Student: Which surface does this minibinder cover on its target, the DUF3060 domain-containing protein from the Telluria group?

The target sequence is MNSTSHKFAVAAAAMIMMTSAYARQDDAVGEVEMTDKVISISGSGHQRTVACDGRKLELAGTDNVITATGVCSAVEILGVKNTVSVEVKPKGKLEVTGADHTVTWKSEGKITQSVAGVGHKITRVK

The starting binder, 64 residues long, is MNELIKALYELFQIMSKKNDKSQEKKVRKLFRVVKKILKEKKEDEEEIKKLDELEKEFDEYVKN

A model of the two together, with the target as the first chain:
């Protein structure tokens, strides 16, 4: 009289294996600070989606991947090898300083763009 | 040379070539952030020395 209940325990163990990877987002180094006016992301290896919702986005660091939803009043990207997707309000400012940033941006109107450094790929999308 | 330090060096060269000091505060912030990153990743003390030396050169540039 062999019970088959042990086979169900194996399935539960497999679920534990699948869930461990997503907790590793804390391996990013640095700080994320959000106020009613500014989203400030500092450090390395952040992979985040943030809602600008009229705030300024400030990014300072390296190897960050940031997706900003909603419309940012201004965007400042400082550092090395950051990848950023943003929408900037009409008459807003996009400042990119450093090296090897990849910036995809859109706006419903004209913005002020300031770029310093080398190796950037800055692309406006519809 | 560490890739982060190389990128800072290249940024500094572009600023110097253009005689552009308007980005001083941002570049100083970047030196601090990169140094913190290198320390937290336990990079070689020699690389941190190179970063400090580059920061001293930047300090002299903005003073002149």
């Amino acid at each position: 009289m062999n019970s088959t209940s042990h086979k169900f325990a194996v399935a539960a163990a497999a679920m534990i294996m699948m869930t461990s990877a997503y907790a590793r987002q804390d391996d990013a180094v640095g700080e994320v600070e959000m106020t009613d006016k500014v989203i400030s992301i500092s450090g390395s290896g952040h992979q985040r989606t943030v809602a600008c919702d009229g705030r300024k986005l400030e990014l300072a660091g390296t190897d960050n991947v940031i997706t900003a939803t909603g419309v940012c009043s201004a965007v400042e990207i400082l550092g090395v090898k950051n990848t950023v997707s943003v929408e900037v309000k009409p008459k807003g400012k996009l400042e990119v300083t450093g090296a090897d940033h990849t910036v995809t941006w859109k706006s419903e109107g004209k913005i002020t763009q300031s770029v310093a450094g080398v190796g950037h790929k800055i692309t406006r999308v519809k | 040379m560490n890739e982060l330090i190389k990128a800072l060096y290249e940024l500094f060269q572009i600023m110097s070539k253009k005689n552009d000091k308007s980005q001083e505060k941002k570049v100083r912030k970047l030196f601090r952030v990169v140094k913190k990153i290198l320390k937290e990743k336990k990079e070689d003390e020699e690389e941190i020395k190179k970063l400090d030396e580059l920061e001293k050169e930047f300090d002299e540039y903005v003073k002149n």

Tutor: It covers a patch of strands and loops rich in glycine and other small residues, where side chains can come close to the target's backbone. The target's Leu78, Val80 and Val118 offer hydrophobic surface, with acidic Asp63, Glu95 and Asp100 nearby. The binder meets this patch with its first two helices. All structures and effects on binding here are computed, not measured.

Student: What does glutamate in place of Ile14, in the binder's first helix, do?

Tutor: It is predicted to boost binding. Isoleucine lies against the target's Gly117 and Val118, while glutamate keeps only Val118. Elsewhere, binder Leu11 gains the target's Gly117 and binder Ile37 its Gly61, although binder Glu10 comes near the like-charged Asp100. The benefit may come from that adjusted packing. This variant becomes the parent, the design on which further swaps are made.

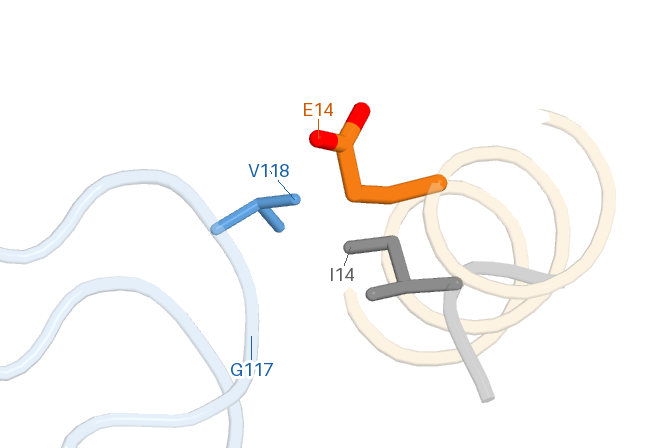
Glutamate (orange) in place of Ile14 (gray), with the target's Gly117 and Val118 in blue. Each close-up shows one of several predicted models, with close polar atoms joined by dashes; the text counts only contacts that most of the models share.

Student: And asparagine in place of Lys26, in the second helix?

Tutor: Predicted affinity falls. Both side chains touch the target's Thr97, but the shorter, neutral asparagine cannot make lysine's salt bridge to Glu95. New contacts, including a salt bridge from binder Lys29 to target Glu76, apparently fail to compensate. The parent keeps lysine.

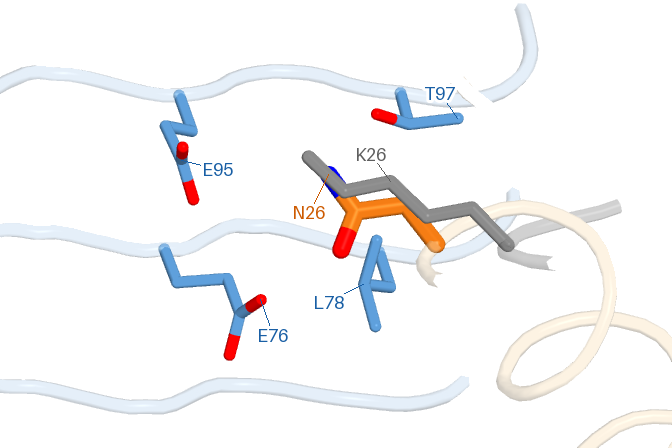
Asparagine in place of Lys26, with the target's Glu76, Leu78, Glu95 and Thr97.

Student: What about phenylalanine in place of Leu38, further along that helix?

Tutor: That is expected to help, and it carries forward. Neither side chain has a lasting contact with the target, so the effect is presumably indirect. Nearby, binder Ile37 and Glu40 gain contact with the target's Val29, and Glu40 forms a hydrogen bond to the backbone of its Gly30. The recently gained contacts with target Gly117 and Gly61 disappear.

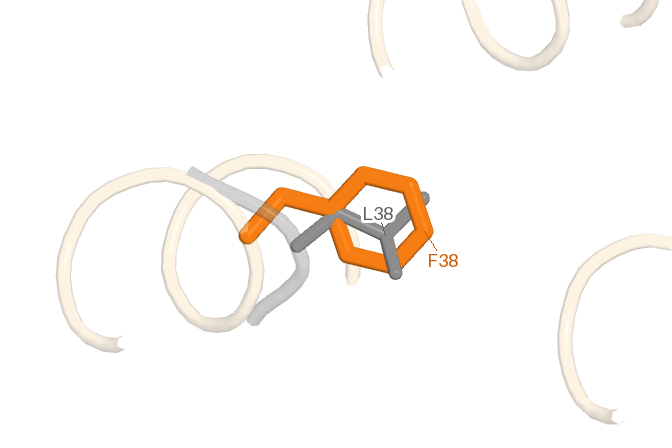
Phenylalanine in place of Leu38, with no target residue near enough to draw.

Student: How does asparagine in place of Leu8, in the first helix, fare?

Tutor: It is predicted to diminish binding, so leucine stays. Leucine rests on the target's Val80, whereas asparagine finds no steady partner. The binder shifts, and its Ala7 also leaves Val80. A polar amide is probably a poor match for that hydrophobic spot.

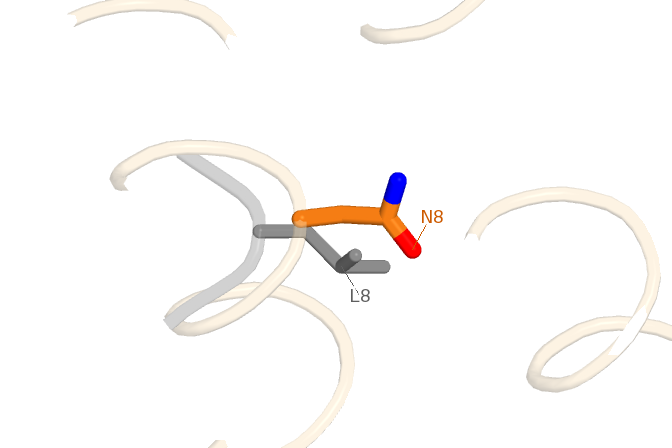
Asparagine in place of Leu8, with the old binder laid onto the new pose and no target residue near enough to draw.

Student: And asparagine in place of Val33, in the middle of the second helix?

Tutor: This swap is expected to hurt and is dropped. Valine sits against the target's Ala60, while asparagine only grazes Ala60 and Leu78. Those nonpolar side chains offer an amide no hydrogen bonds, which may explain the preference for valine.

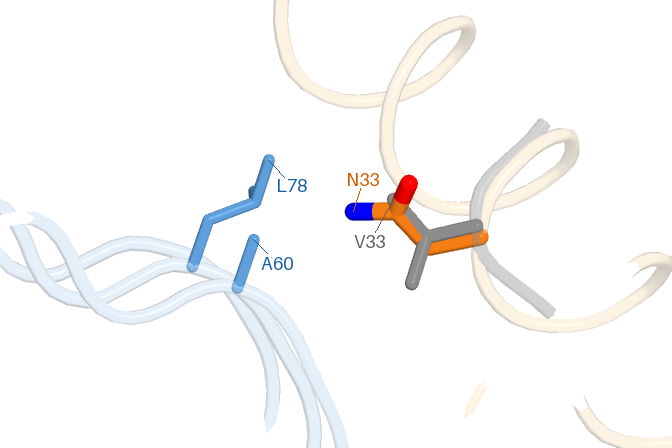
Asparagine in place of Val33, with the old binder laid onto the new pose, beside the target's Ala60 and Leu78.

Student: What happens with valine in place of Leu30 together with glutamate in place of Asp52?

Tutor: Predicted affinity rises, and both swaps enter the parent. In the second helix, leucine touches the target's Leu78 and Gly79, while valine covers Gly79, Thr97 and Gly98. Binder Lys26 gains a hydrogen bond to target Ser114, and binder Val33 reaches Gly61, though binder Glu40 loses its hydrogen bond. The smaller side chain may let the helix settle differently. Position 52, in the third helix, has no steady target contact either way, but neither swap can take the credit alone.

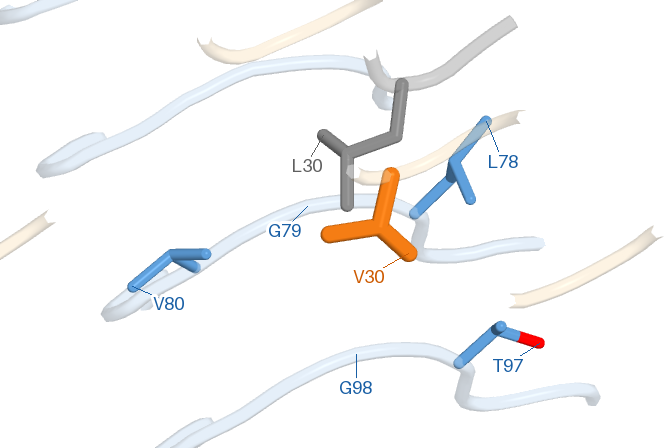
Valine in place of Leu30, with the target's Leu78, Gly79, Val80, Thr97 and Gly98.

Student: What about isoleucine in place of Glu10, in the first helix?

Tutor: It is predicted to be harmful. Isoleucine removes a negative charge near the target's Asp100 and touches its Val118, both of which look favorable. Binder Lys26 does lose its hydrogen bond to target Ser114, but the contacts give no clear explanation. Glutamate remains.

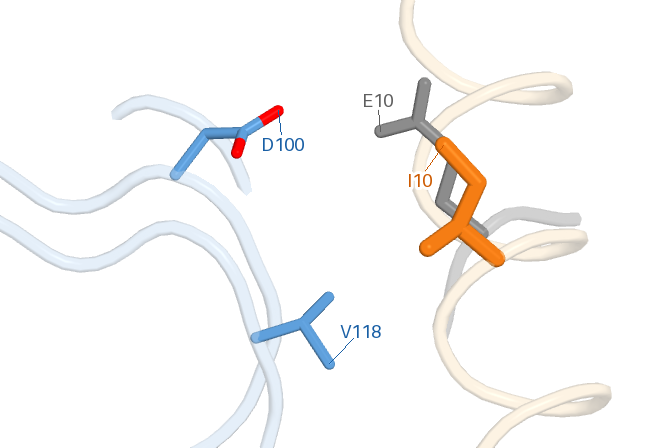
Isoleucine in place of Glu10, with the target's Asp100 and Val118.

Student: And leucine in place of Gln23, in the loop between the first two helices?

Tutor: Predicted affinity is about the same, so the parent stands. Either residue only brushes the target's Ala116, probably too lightly for its polarity to matter.

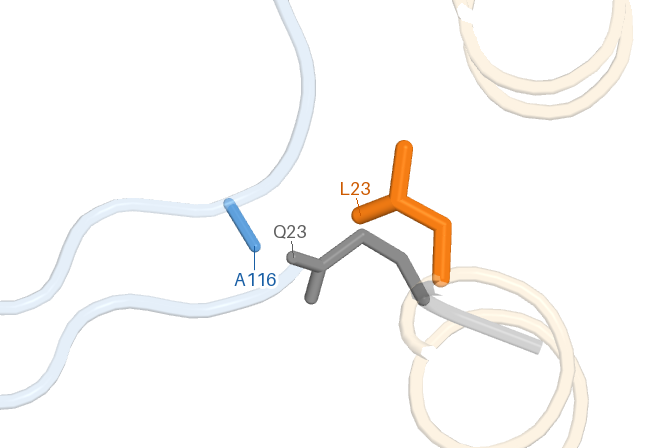
Leucine in place of Gln23, with the target's Ala116.

Student: What does arginine in place of Lys41 do, at the end of the second helix?

Tutor: It is expected to hurt. Arginine keeps lysine's hydrogen bond to the target's Ser44 and adds a salt bridge to its Asp63, so the contacts do not account for the result. An extra charge pair need not improve a design, and lysine is retained.

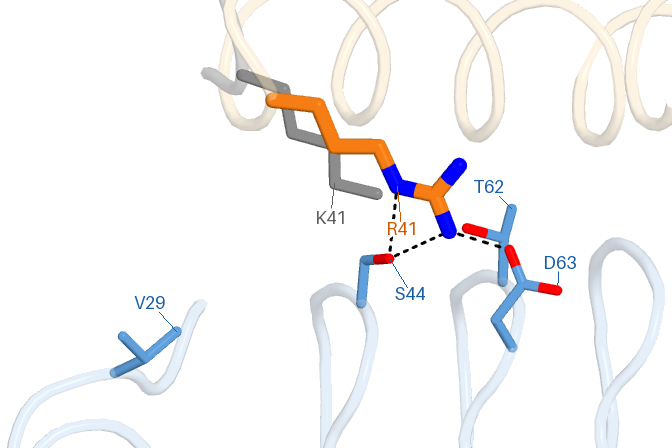
Arginine in place of Lys41, with the target's Val29, Ser44, Thr62 and Asp63.

Student: And next door, lysine in place of Glu40?

Tutor: The swap is predicted to be harmless, with no gain, and is not adopted. Glutamate leans on the target's Val29, while lysine skims Val29 and Gly30. Since reversing the charge changes so little, charge seems unimportant here.

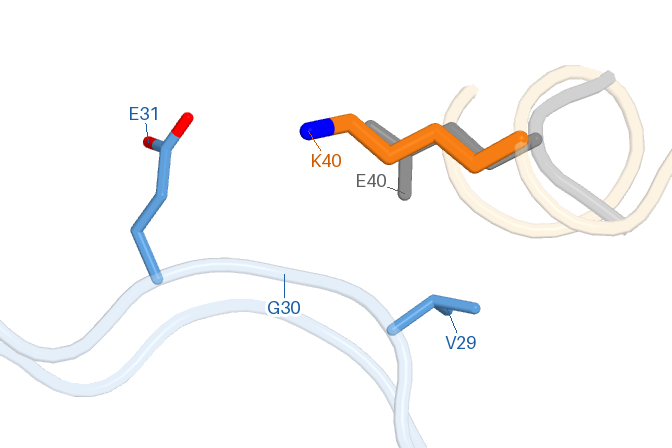
Lysine in place of Glu40, with the target's Val29, Gly30 and Glu31.

Student: How about proline in place of Val33, plus glycine in place of Ile37?

Tutor: Predicted affinity falls steeply. Proline still touches the target's Ala60 and Leu78 but loses Gly61. Glycine gives up all of isoleucine's packing against the target's Gly43, Ser44, Gly61 and Thr62. Both replacements also tend to destabilize helices, so lost packing and a weakened second helix are plausible causes, with each swap's share unknown. Neither is kept.

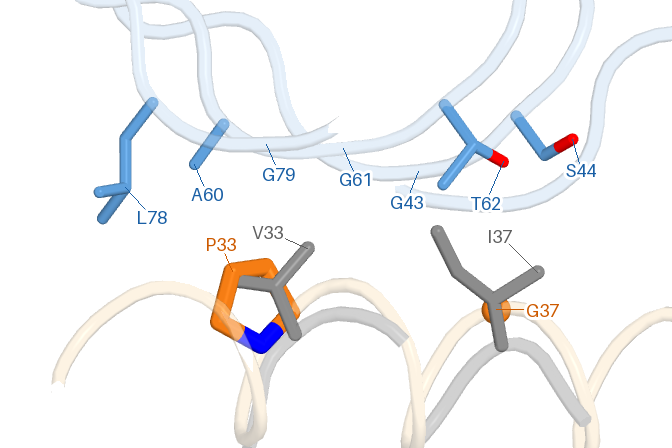
Proline in place of Val33 and glycine in place of Ile37, with target residues including Gly43, Ser44, Ala60, Gly61, Thr62 and Leu78.

Student: And tyrosine in place of Lys26, with methionine in place of Val33?

Tutor: This variant is predicted to diminish binding greatly and is set aside. It has no reliable placement on the target, so its contacts are unknown. In the parent, Lys26 meets the target's Glu95, Thr97 and Ser114, and Val33 fits against its Ala60, Gly61 and Leu78. Tyrosine lacks the charge and methionine may be too long; either or both could be responsible.

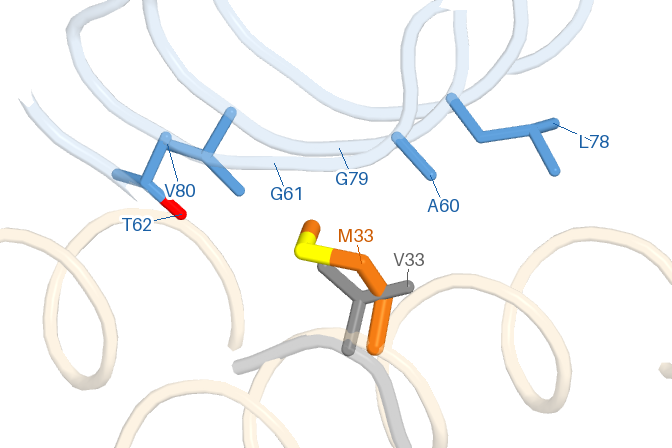
Methionine in place of Val33, with the target's Ala60, Gly61, Thr62, Leu78, Gly79 and Val80.

Student: What about glutamate in place of Leu4, along with glycine in place of Lys42?

Tutor: The pair is predicted to be harmful, leaving the parent unchanged. Early in the first helix, glutamate keeps leucine's contacts with the target's Thr62 and Val80 but brings a negative charge near its Asp63. Binder Lys41 also loses its hydrogen bond to target Ser44. Repulsion is a reasonable guess, though the loop swap at 42 could matter even without steady target contact before or after.

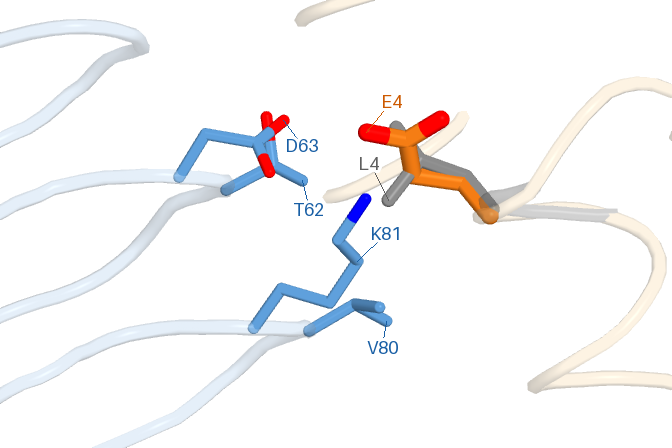
Glutamate in place of Leu4, with the old binder laid onto the new pose, beside the target's Thr62, Asp63, Val80 and Lys81.

Student: And valine in place of Leu4?

Tutor: Predicted binding hardly changes, and the parent keeps leucine. Valine covers the same target residues, Thr62 and Val80, so a smaller hydrophobic side chain seems sufficient. Binder Lys41 loses its hydrogen bond here too, which suggests that this loss alone does not explain the previous variant.

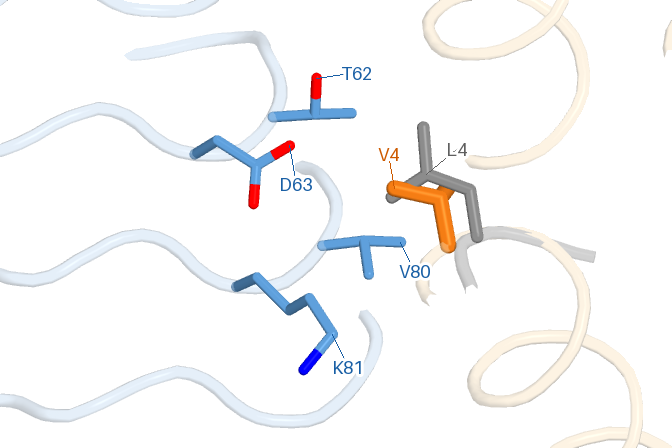
Valine in place of Leu4, with the target's Thr62, Asp63, Val80 and Lys81.

Student: How does serine in place of Leu11, in the same helix, fare?

Tutor: It is expected to hurt badly and is discarded. Leucine lies across the target's Gly98 and Gly117, whereas serine makes a hydrogen bond to the Gly98 backbone. Binder Val33 also loses touch with target Leu78. Glycines leave room for a large side chain, and a hydrogen bond apparently cannot replace that coverage.

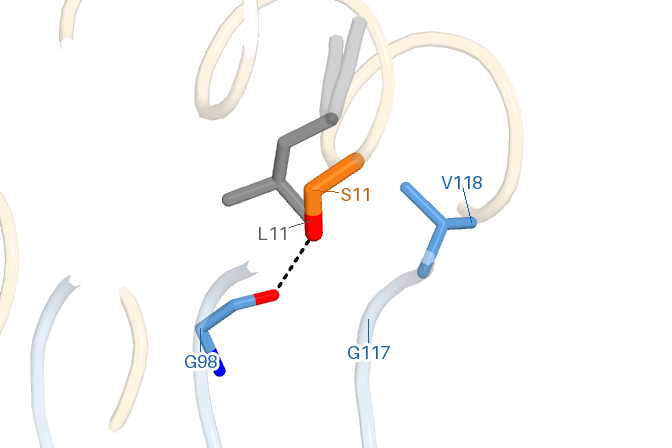
Serine in place of Leu11, with the target's Gly98, Gly117 and Val118.

Student: What about asparagine in place of the binder's Val30?

Tutor: Predicted affinity falls sharply, so valine stays. No trustworthy arrangement of the complex emerges for this variant. Valine nestles against the target's Gly79, Thr97 and Gly98, and burying an amide there may cost more in lost contact with water than it recovers.

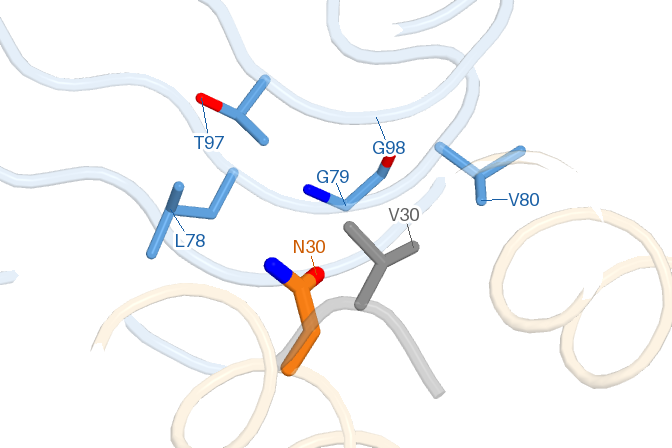
Asparagine in place of Val30, with the target's Leu78, Gly79, Val80, Thr97 and Gly98.

Student: And alanine in place of Val33?

Tutor: That is predicted to be very harmful and is not carried forward. Alanine holds none of valine's contacts with the target's Ala60, Gly61 and Leu78. Because alanine suits helices well, insufficient reach is a likelier cause than a damaged helix.

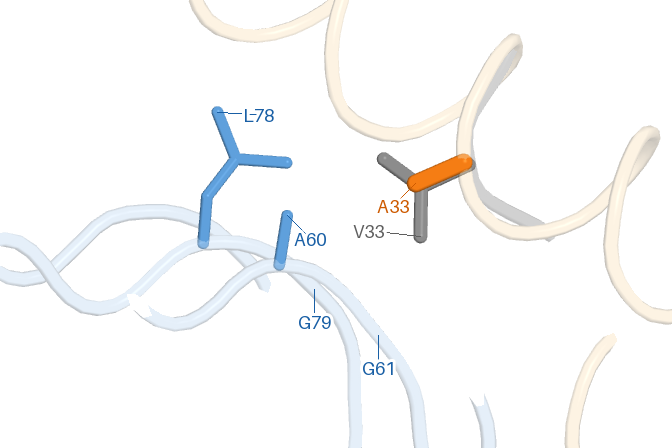
Alanine in place of Val33, with the target's Ala60, Gly61, Leu78 and Gly79.

Student: What does glycine in place of Leu11 do?

Tutor: It is predicted to diminish binding severely. Leucine's packing over the target's Gly98 and Gly117 gives way to a faint touch on Val118, and the binder shifts. Glycine may loosen the helix, but the serine variant points to a shared cause, the loss of hydrophobic bulk. Leucine remains.

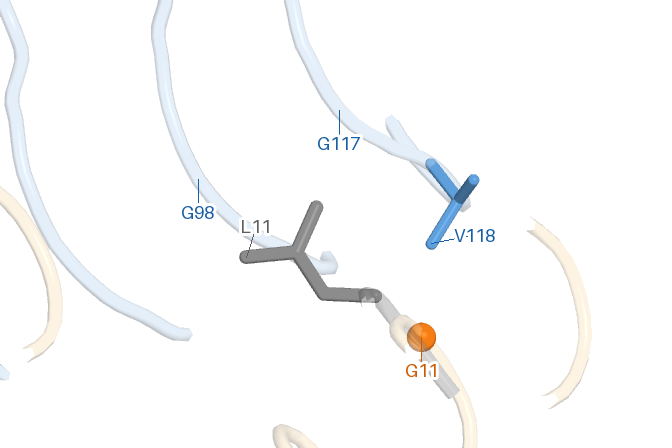
Glycine in place of Leu11, with the target's Gly98, Gly117 and Val118.

Student: And methionine in place of Glu40?

Tutor: It is predicted to be helpful, and this variant becomes the parent. Glutamate contacts only the target's Val29, while methionine lies along both Val29 and Gly30. Binder Lys41 loses its hydrogen bond to target Ser44. A flexible, nonpolar side chain seems to cover this loop better than either glutamate or lysine.

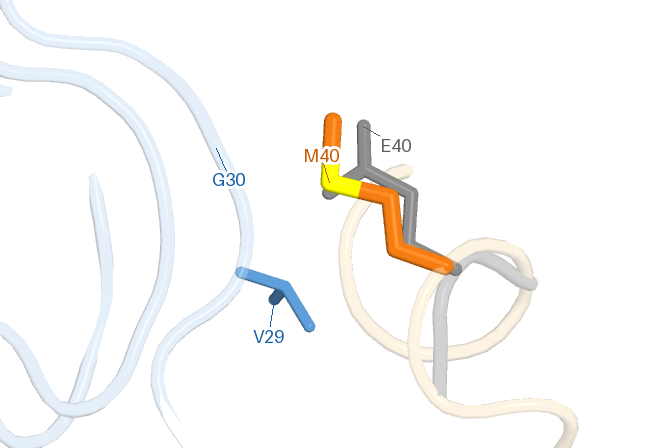
Methionine in place of Glu40, with the target's Val29 and Gly30.

Student: Which design comes out best overall?

Tutor: That one, with far better predicted binding than the start and a confidently modelled interface. It has glutamate in place of Ile14, valine in place of Leu30, phenylalanine in place of Leu38, methionine in place of Glu40 and glutamate in place of Asp52.

Its sequence is MNELIKALYELFQEMSKKNDKSQEKKVRKVFRVVKKIFKMKKEDEEEIKKLEELEKEFDEYVKN

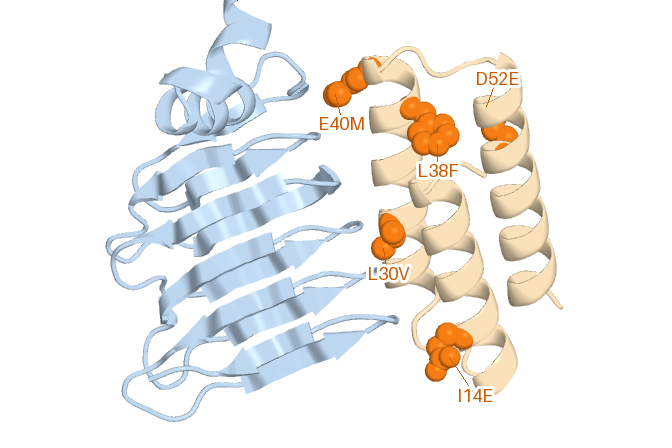
The whole final complex, with the target pale blue, the binder pale orange and the side chains that differ from the start as orange spheres.

Student: So what does this target want from a binder?

Tutor: The predictions favor well-sized hydrophobic side chains over its glycine-rich surface. The clearest cases are binder Leu11 over the target's Gly98, Gly117 and Val118, binder Val30 over its Gly79, Thr97 and Gly98, and binder Val33 over its Ala60, Gly61 and Leu78. Binder Ile37 covers the target's Gly43 and Ser44, although no variant isolates its contribution.

Around that center, they favor nonpolar residues at binder positions 4 and 8 near target Val80, lysine at 26 to pair with target Glu95, and methionine at 40 against target Val29 and Gly30. The binder's Glu14 and Phe38 are also preferred, perhaps for indirect reasons.

They argue against small or polar residues at 11 and 33, an amide at 8, 26 or 30, and probably helix breakers in the second helix or an acid at 4. They also disfavor isoleucine at 10 and arginine at 41, even though both add a contact that looks attractive.